The target is a 4Fe-4S dicluster domain-containing protein from Chloroflexota.

Target sequence: MQKQEEASMTCNDTRGPSITKLAPAKGRLVFDPQSCRTCRVCELVCSIFHEGVASPGLARLNIHFYEFEPENPVSATICHQCEDAPCIAACPADAMTREPDTGAVIILDHLCVGCMECRDACEWGVPKLHPALNIAIKCDLCSSRAGGPVCVEFCPVSGLALRYESEYYGQGRTHE

Starting nanobody, numbered sequentially along the chain: EVQLVESGGGLVQAGGSLRLSCVASGITLSGRANAWYRQPPGNERDWVATIYKDLTVYADSVKGRFTVSRDNAKNTLYLQMNSLEPEDTATYYCWDRKERIWGQGTLVTVSS

Folding the sequences together gives this model.
């Protein structure tokens, strides 16, 4: 919901409240396919932390292995925490916002209508539909967790394959 | 000029029903994201319900009692409010996300 400090609403103003710009994410997940061992521990811990069950379909990142593509056999679907955040702009229910402390793009599930416009707006198709709840889910950098992204913490390749890097949007910052 | 005009508010006894209307001019509501908000006396404006295409979502406090709908032929957004409670007393506003505008509001008072 909008707050007076971030979005001012007055009884005499027929225009909607100003959307106060929130700071972009302070960092993002970075994936190195050359270092990845395709163990998918990151998917398991992600789904356990967010959903209480180990399920690739409920993980908010996914590792893909293509046995017969020798040049690029490994890839990941991971949110880039974009500074411009086209997923936020595309959300018709204003369910997508930035967490104030981390700047992570998050989905407020109680406001989400499940239309998946955010996935269509995302260059990498990252948001996925929760099959039981019919809402969108995506990586939020584990912003509610004091230890940060659980996938990074438990990656067995010691931060080489999957790591959290600060100041992801250096080029965007010069634009401002 | 784009305007949203709410109507249908009034005084109603607890357990009663009202239907609010929001007539849009200067825009076509079909296919847009629209919402109802309410501002209880002396409190902040709270989200009530959103409609986008055929999808709807409701605040927990009104789920099962309120229904948002849209009549494209009349370019009108509706909020059907059933089983009204004194806590539903507020000024109700309709909202258009694309233009980011509110209407003037319509007062609903629910007496115990």

Every structure and change in binding described here is a computational prediction, and none has been measured.

Step 1 makes S30E+L55K+V57Y in the nanobody. Ser30, in CDR1, has no lasting contact with the target, while in CDR2 Leu55 rests against target Val113 and Cys115, and Val57 against target Val113. The modelled interface deteriorates, and the variant cannot be placed reliably on the target. Changing both hydrophobic neighbours of target Val113 may disturb the fit, but no one mutation can be blamed.

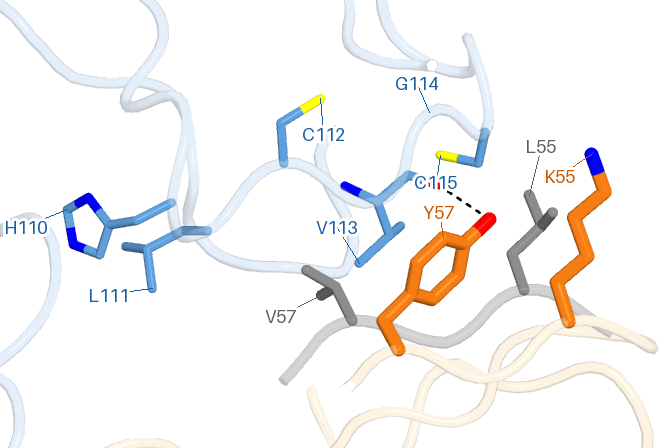
V57Y and L55K beside target residues His110 to Cys115, with old side chains in gray, new ones in orange and the target's residues in blue. Only one of the repeated predictions is pictured each time, with dashes for its possible hydrogen bonds; the text counts only contacts that most of the models share.

Step 2 returns to the starting design for A33L+V57P. Ala33, in CDR1, touches target Pro92, and Val57 touches target Val113. Here too the modelled interface deteriorates, leaving no trustworthy pose. Leucine may need more room than the alanine site offers, and proline removes a backbone NH and restricts the chain's shape, so either could be responsible.

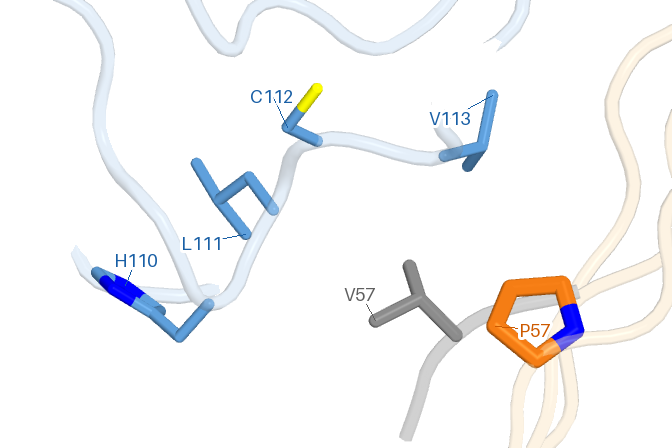
V57P next to target His110, Leu111, Cys112 and Val113.

In step 3, K53Y+V57W puts aromatic rings into CDR2, where Lys53 forms a salt bridge with target Glu117 and Val57 meets target Val113. The result is a deterioration of the modelled interface, and the new contacts are uncertain. Tyrosine cannot supply the lysine's charge, a plausible cost, though the bulk of tryptophan may also matter.

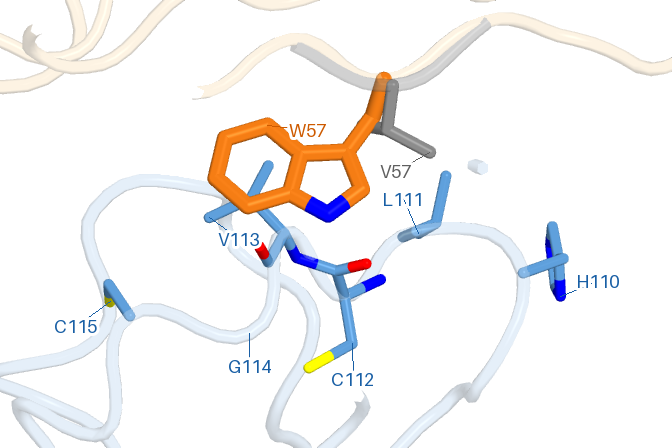
V57W, laid onto the earlier design's pose, with target residues His110 to Cys115.

Step 4 tries L55F+I101S. Leu55 lies on target Val113 and Cys115, whereas Ile101, in CDR3, only grazes target Arg15. The modelled interface deteriorates, and no dependable binding geometry emerges. A rigid ring might fit this loop less easily than leucine does, but its effect cannot be separated from the serine's.

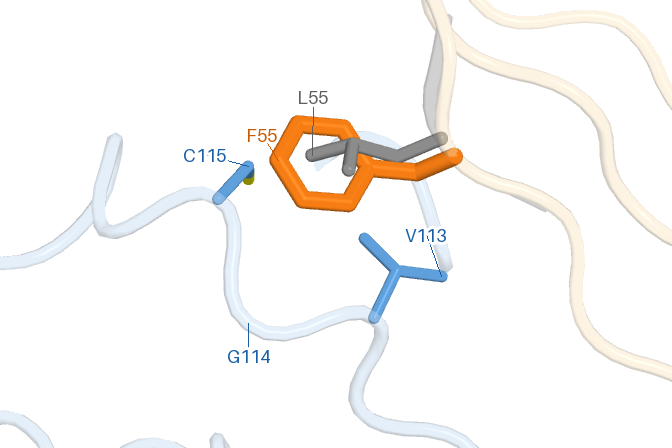
L55F beside target Val113, Gly114 and Cys115.

Step 5 is Y52H+I101V. Tyr52, in CDR2, sits against target Pro92, Cys115 and Glu117 and hydrogen bonds to that glutamate, while Ile101 is at the fringe near target Arg15. With this pair the modelled interface deteriorates and the pose becomes uncertain. Histidine is shorter than tyrosine and may not span the same partners, although the valine could contribute.

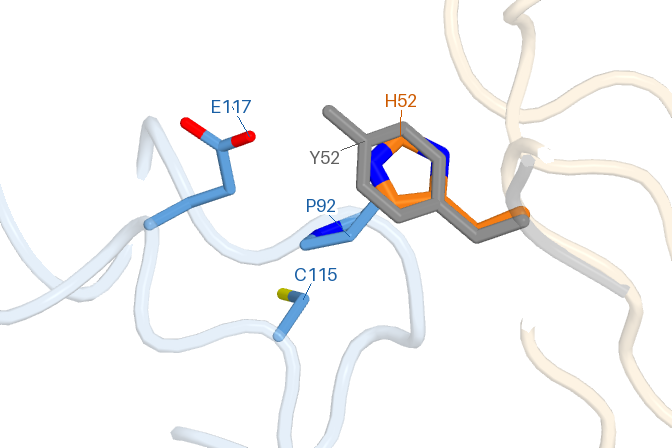
Y52H, laid onto the earlier design's pose, with target Pro92, Cys115 and Glu117.

Step 6 makes Y52F alone, keeping the ring that meets target Pro92, Cys115 and Glu117 but removing the hydroxyl. The modelled interface deteriorates. There is no reliable pose to inspect, but so small a change suggests that the hydroxyl matters, probably through its hydrogen bond to target Glu117.

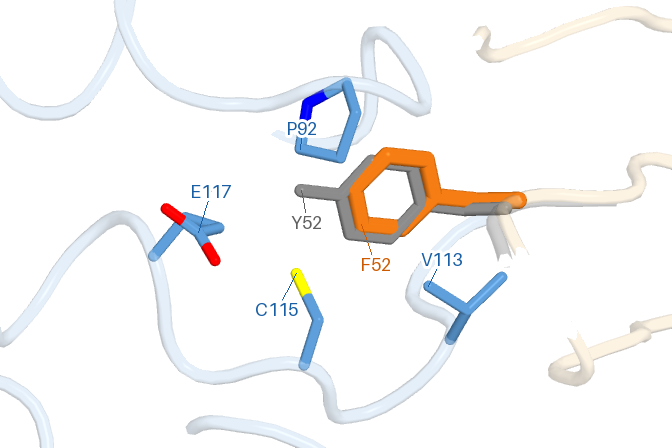
Y52F among target Pro92, Val113, Cys115 and Glu117.

Step 7 combines A33S+Y52W+I101Y. Ala33 and Tyr52 share target Pro92, Tyr52 also reaches target Cys115 and Glu117, and Ile101 skims target Arg15. Against the starting design, still the incumbent, the modelled interface deteriorates, with no convincing placement. Tryptophan, like histidine and phenylalanine, lacks the tyrosine hydroxyl, which fits the previous inference without independently confirming it.

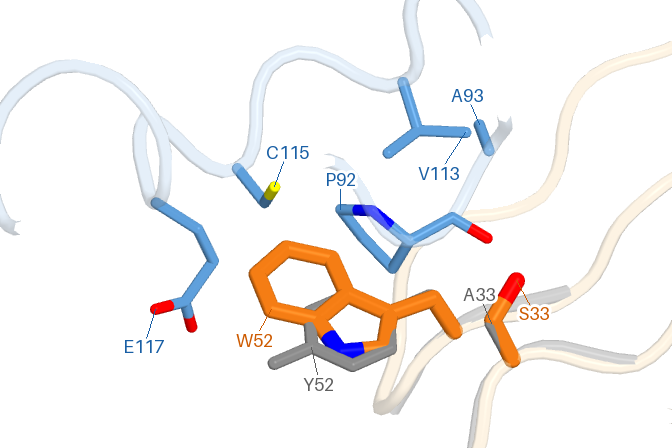
Y52W and A33S, laid onto the earlier design's pose, with target Pro92, Ala93, Val113, Cys115 and Glu117.

Step 8 introduces V57K+R100S. Val57 touches target Val113, and Arg100, in CDR3, lies against target Ile19 and forms a salt bridge with target Asp94. The modelled interface improves, and this variant becomes the incumbent. Lys57 runs along target His110, Leu111 and Cys112 and hydrogen bonds to the Cys112 backbone, while Ser100 holds no steady contact. Lysine offers a long nonpolar stem for packing and an amino tip suited to backbone carbonyls. That may outweigh the lost salt bridge, but neither mutation is tested alone.

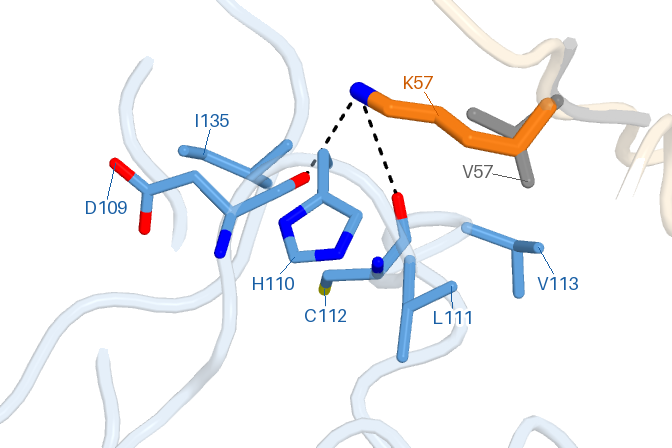
V57K with target residues Asp109 to Val113 and Ile135.

Step 9 adds T50S+T56Y, both in CDR2. In the incumbent, Thr50 hydrogen bonds to target Arg15 and contacts target Ala93 and Val113, while Thr56 just brushes that valine. The modelled interface deteriorates sharply, and the nanobody has no credible pose. Serine gives up a methyl group that may help packing, and tyrosine adds considerable bulk, so the cause remains open.

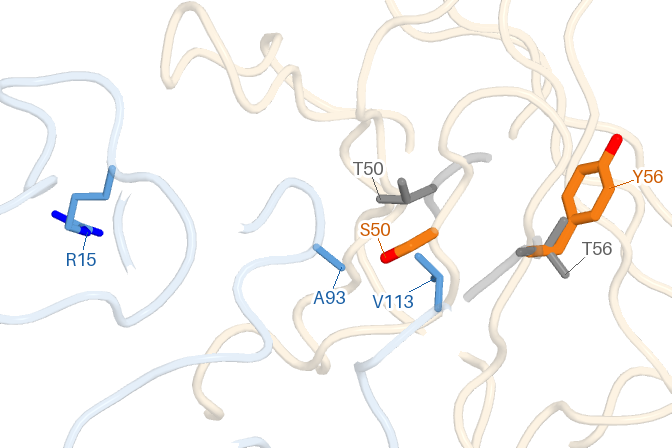
T50S and T56Y near target Arg15, Ala93 and Val113.

Step 10, T50N+T56V+R97K, changes the same threonines along with Arg97 in CDR3. That arginine lies against target Pro92 and Asp94, pairs with the aspartate's charge and hydrogen bonds to the backbone of target Cys91. The modelled interface deteriorates. In a shifted pose, Lys97 keeps the packing and salt bridge but not the backbone bond, Asn50 bonds to the backbone of target Leu111 in place of the threonine's contacts, and Val56 has no steady partner. Binder Lys57 also loses its bond to target Cys112, so the cost may be spread across the interface.

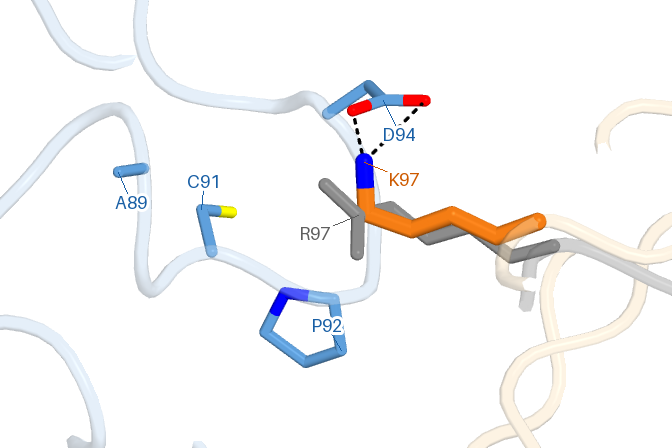
R97K with target Ala89, Cys91, Pro92 and Asp94.

Step 11 tests L55K by itself, replacing the leucine that covers target Val113 and Cys115. Relative to the incumbent, the modelled interface deteriorates. Lys55 keeps both partners and adds target Gly114, but binder Lys57 loses its contact with target Leu111. In this background lysine may cover the nonpolar patch less well, or unsettle its neighbour. Touching more residues does not guarantee a better fit.

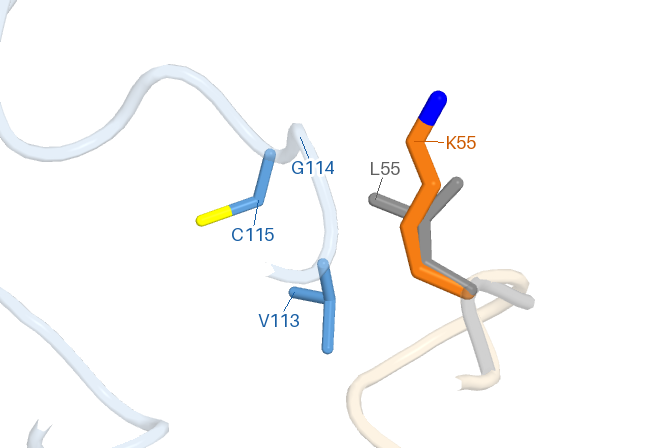
L55K against target Val113, Gly114 and Cys115.

Step 12 makes T50R+Y52R+T56S. Thr50 contacts target Arg15, Ala93 and Val113, Tyr52 spans target Pro92, Cys115 and Glu117, and Thr56 is marginal. A large deterioration of the modelled interface follows, with no reliable pose. Long, charged arginines could crowd this largely nonpolar patch, and binder Arg50 might repel target Arg15, though their effects cannot be separated.

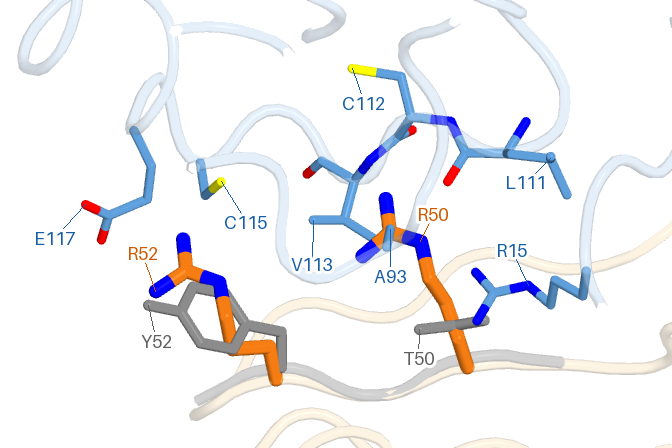
Y52R and T50R, laid onto the earlier design's pose, with target residues including Arg15, Ala93, Val113 and Glu117.

Step 13 is Y58F, at a CDR2 position with no sustained target contact. The modelled interface improves, and Phe58 joins Lys57 and Ser100 in the incumbent. The phenylalanine makes no steady contact either, but the pose shifts and binder Trp95 picks up target Pro17. The effect appears indirect, and the contacts do not explain why removing this hydroxyl helps.

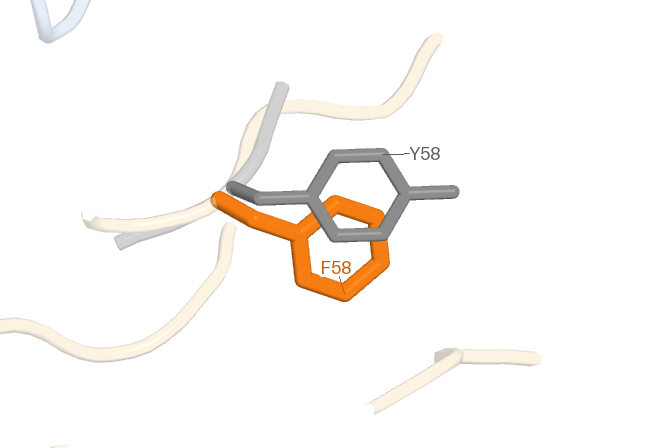
Y58F, with no target residue close enough to be drawn.

Step 14 applies L55K+R97Y+S100R. Leu55 covers target Val113 and Cys115, and Ser100 has no regular partner. Arg97 bonds to the backbone of target Ala89 and Cys91, touches target Pro92 and forms a salt bridge with target Asp94. The modelled interface improves, so all three mutations are carried forward.

Tyr97 now lies across target Pro92, Ala93 and Asp94. The restored Arg100 takes over the salt bridge to Asp94, rests against target Ile19 and hydrogen bonds to the target backbone at Gly16 and Pro17, while Lys55 covers target Val113 to Cys115. As the pose shifts, binder Tyr52 gains target Val113, and binder Trp102 loses its bond to target Arg15 and its contact with target Pro17. Arg100 may free position 97 for a packing role by satisfying the aspartate. The gain belongs to the combination, however, and L55K, unfavorable alone earlier, may simply be carried along.

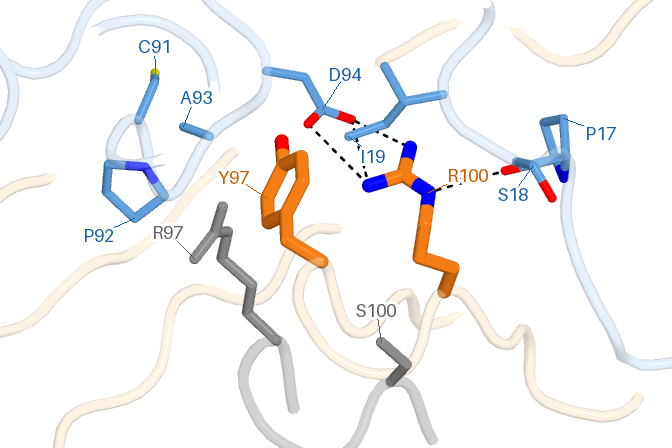
R97Y and S100R with target residues Pro17 to Ile19 and Cys91 to Asp94.

Step 15 makes R100K, keeping the charge of the arginine that links target Gly16, Pro17, Ile19 and Asp94. The modelled interface deteriorates. Lys100 retains only the salt bridge to target Asp94. Charge alone therefore seems insufficient, and arginine's longer reach and broad, hydrogen-bonding guanidinium group probably let it engage both target loops.

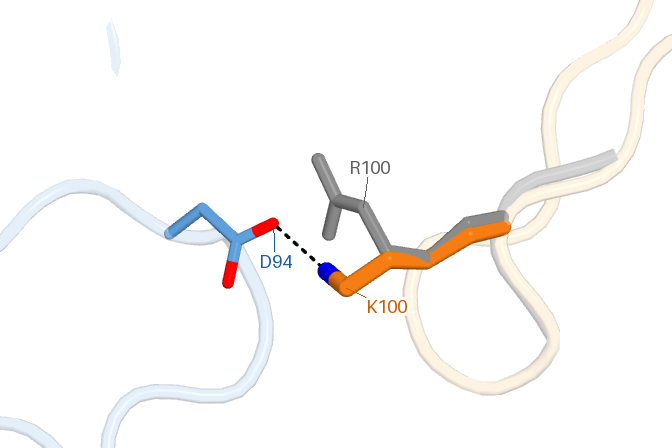
R100K beside target Asp94, with the old binder laid onto the new pose.

Step 16, R100G, removes that same arginine's side chain from target Ile19 and Asp94. The modelled interface deteriorates severely. Gly100 holds no lasting contact, the pose moves, and binder Trp102 loses its packing against target Thr14. The larger loss than with lysine is consistent with giving up the salt bridge as well, and glycine may also loosen CDR3.

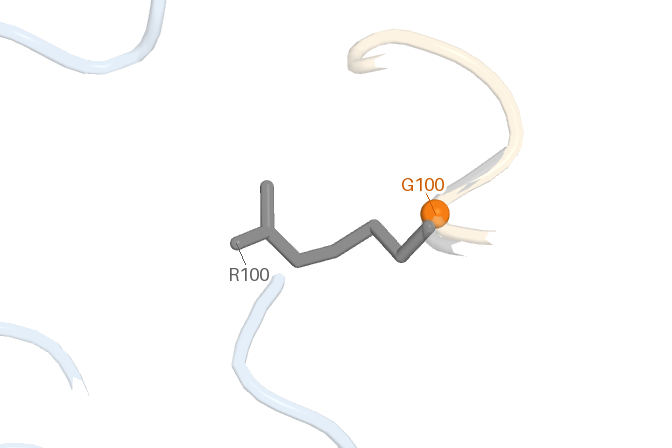
R100G, with the old binder laid onto the new pose and no target residue close enough to be drawn.

Step 17 tries T50M+Y97D. In the incumbent, Thr50 touches target Val113, and Tyr97 covers target Pro92, Ala93 and Asp94. The modelled interface deteriorates by a wide margin, and no dependable pose remains. Aspartate would replace a packing ring with a negative charge near target Asp94, while methionine may be too long for position 50. Either or both could account for the loss.

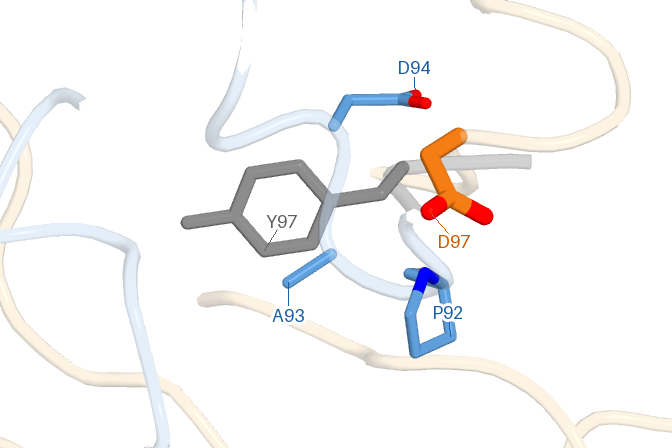
Y97D beside target Pro92, Ala93 and Asp94.

The best design overall is the incumbent from step 14. It carries L55K+V57K+Y58F+R97Y relative to the start, with position 100 back at its original arginine. Its interface is predicted with confidence and is far better in the model than that of the starting design.

Final nanobody: EVQLVESGGGLVQAGGSLRLSCVASGITLSGRANAWYRQPPGNERDWVATIYKDKTKFADSVKGRFTVSRDNAKNTLYLQMNSLEPEDTATYYCWDYKERIWGQGTLVTVSS

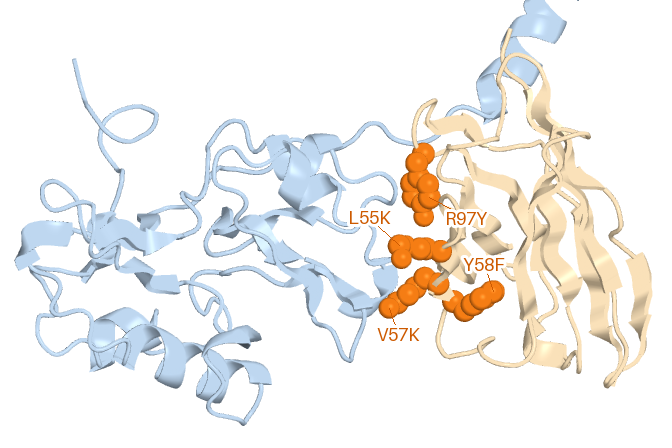
The whole final complex, with the target in pale blue, the binder in pale orange and the side chains that differ from the start as orange spheres.

The predictions favor a binder that covers the target's nonpolar surface around Pro92 and Leu111 to Cys115 while pairing with its acidic Asp94 and Glu117. The clearest preferences are for tyrosine at binder position 52, offering both a ring and a hydroxyl for target Glu117, and, alongside Tyr97, arginine at 100, linking target Asp94 to the loop from Gly16 to Ile19. Every incumbent gives Asp94 an arginine, from binder position 97, 100 or both.

Binder Lys57, which in the final model bonds to the backbone of target Asp109 and Cys112, is favored only as part of a combination, as are Tyr97 and Lys55. Phe58 helps without a steady contact of its own. Among the retained binder residues, small Ala33 and Thr50 meet target Pro92 and Val113, Lys53 pairs with target Glu117, and Ile101 contacts target Arg15. Binder Trp47 covers target Leu111, and Trp95 and Trp102 lie along the target around Thr14 and Gly16, although these tryptophans are never varied.

The predictions argue against replacing binder Tyr52, or shortening Arg100 once position 97 is uncharged. More tentatively, because these mutations come only in groups, they disfavor replacing Ala33, Thr50 or Lys53, putting aromatics or proline at 57, and placing an acid at 97 opposite target Asp94.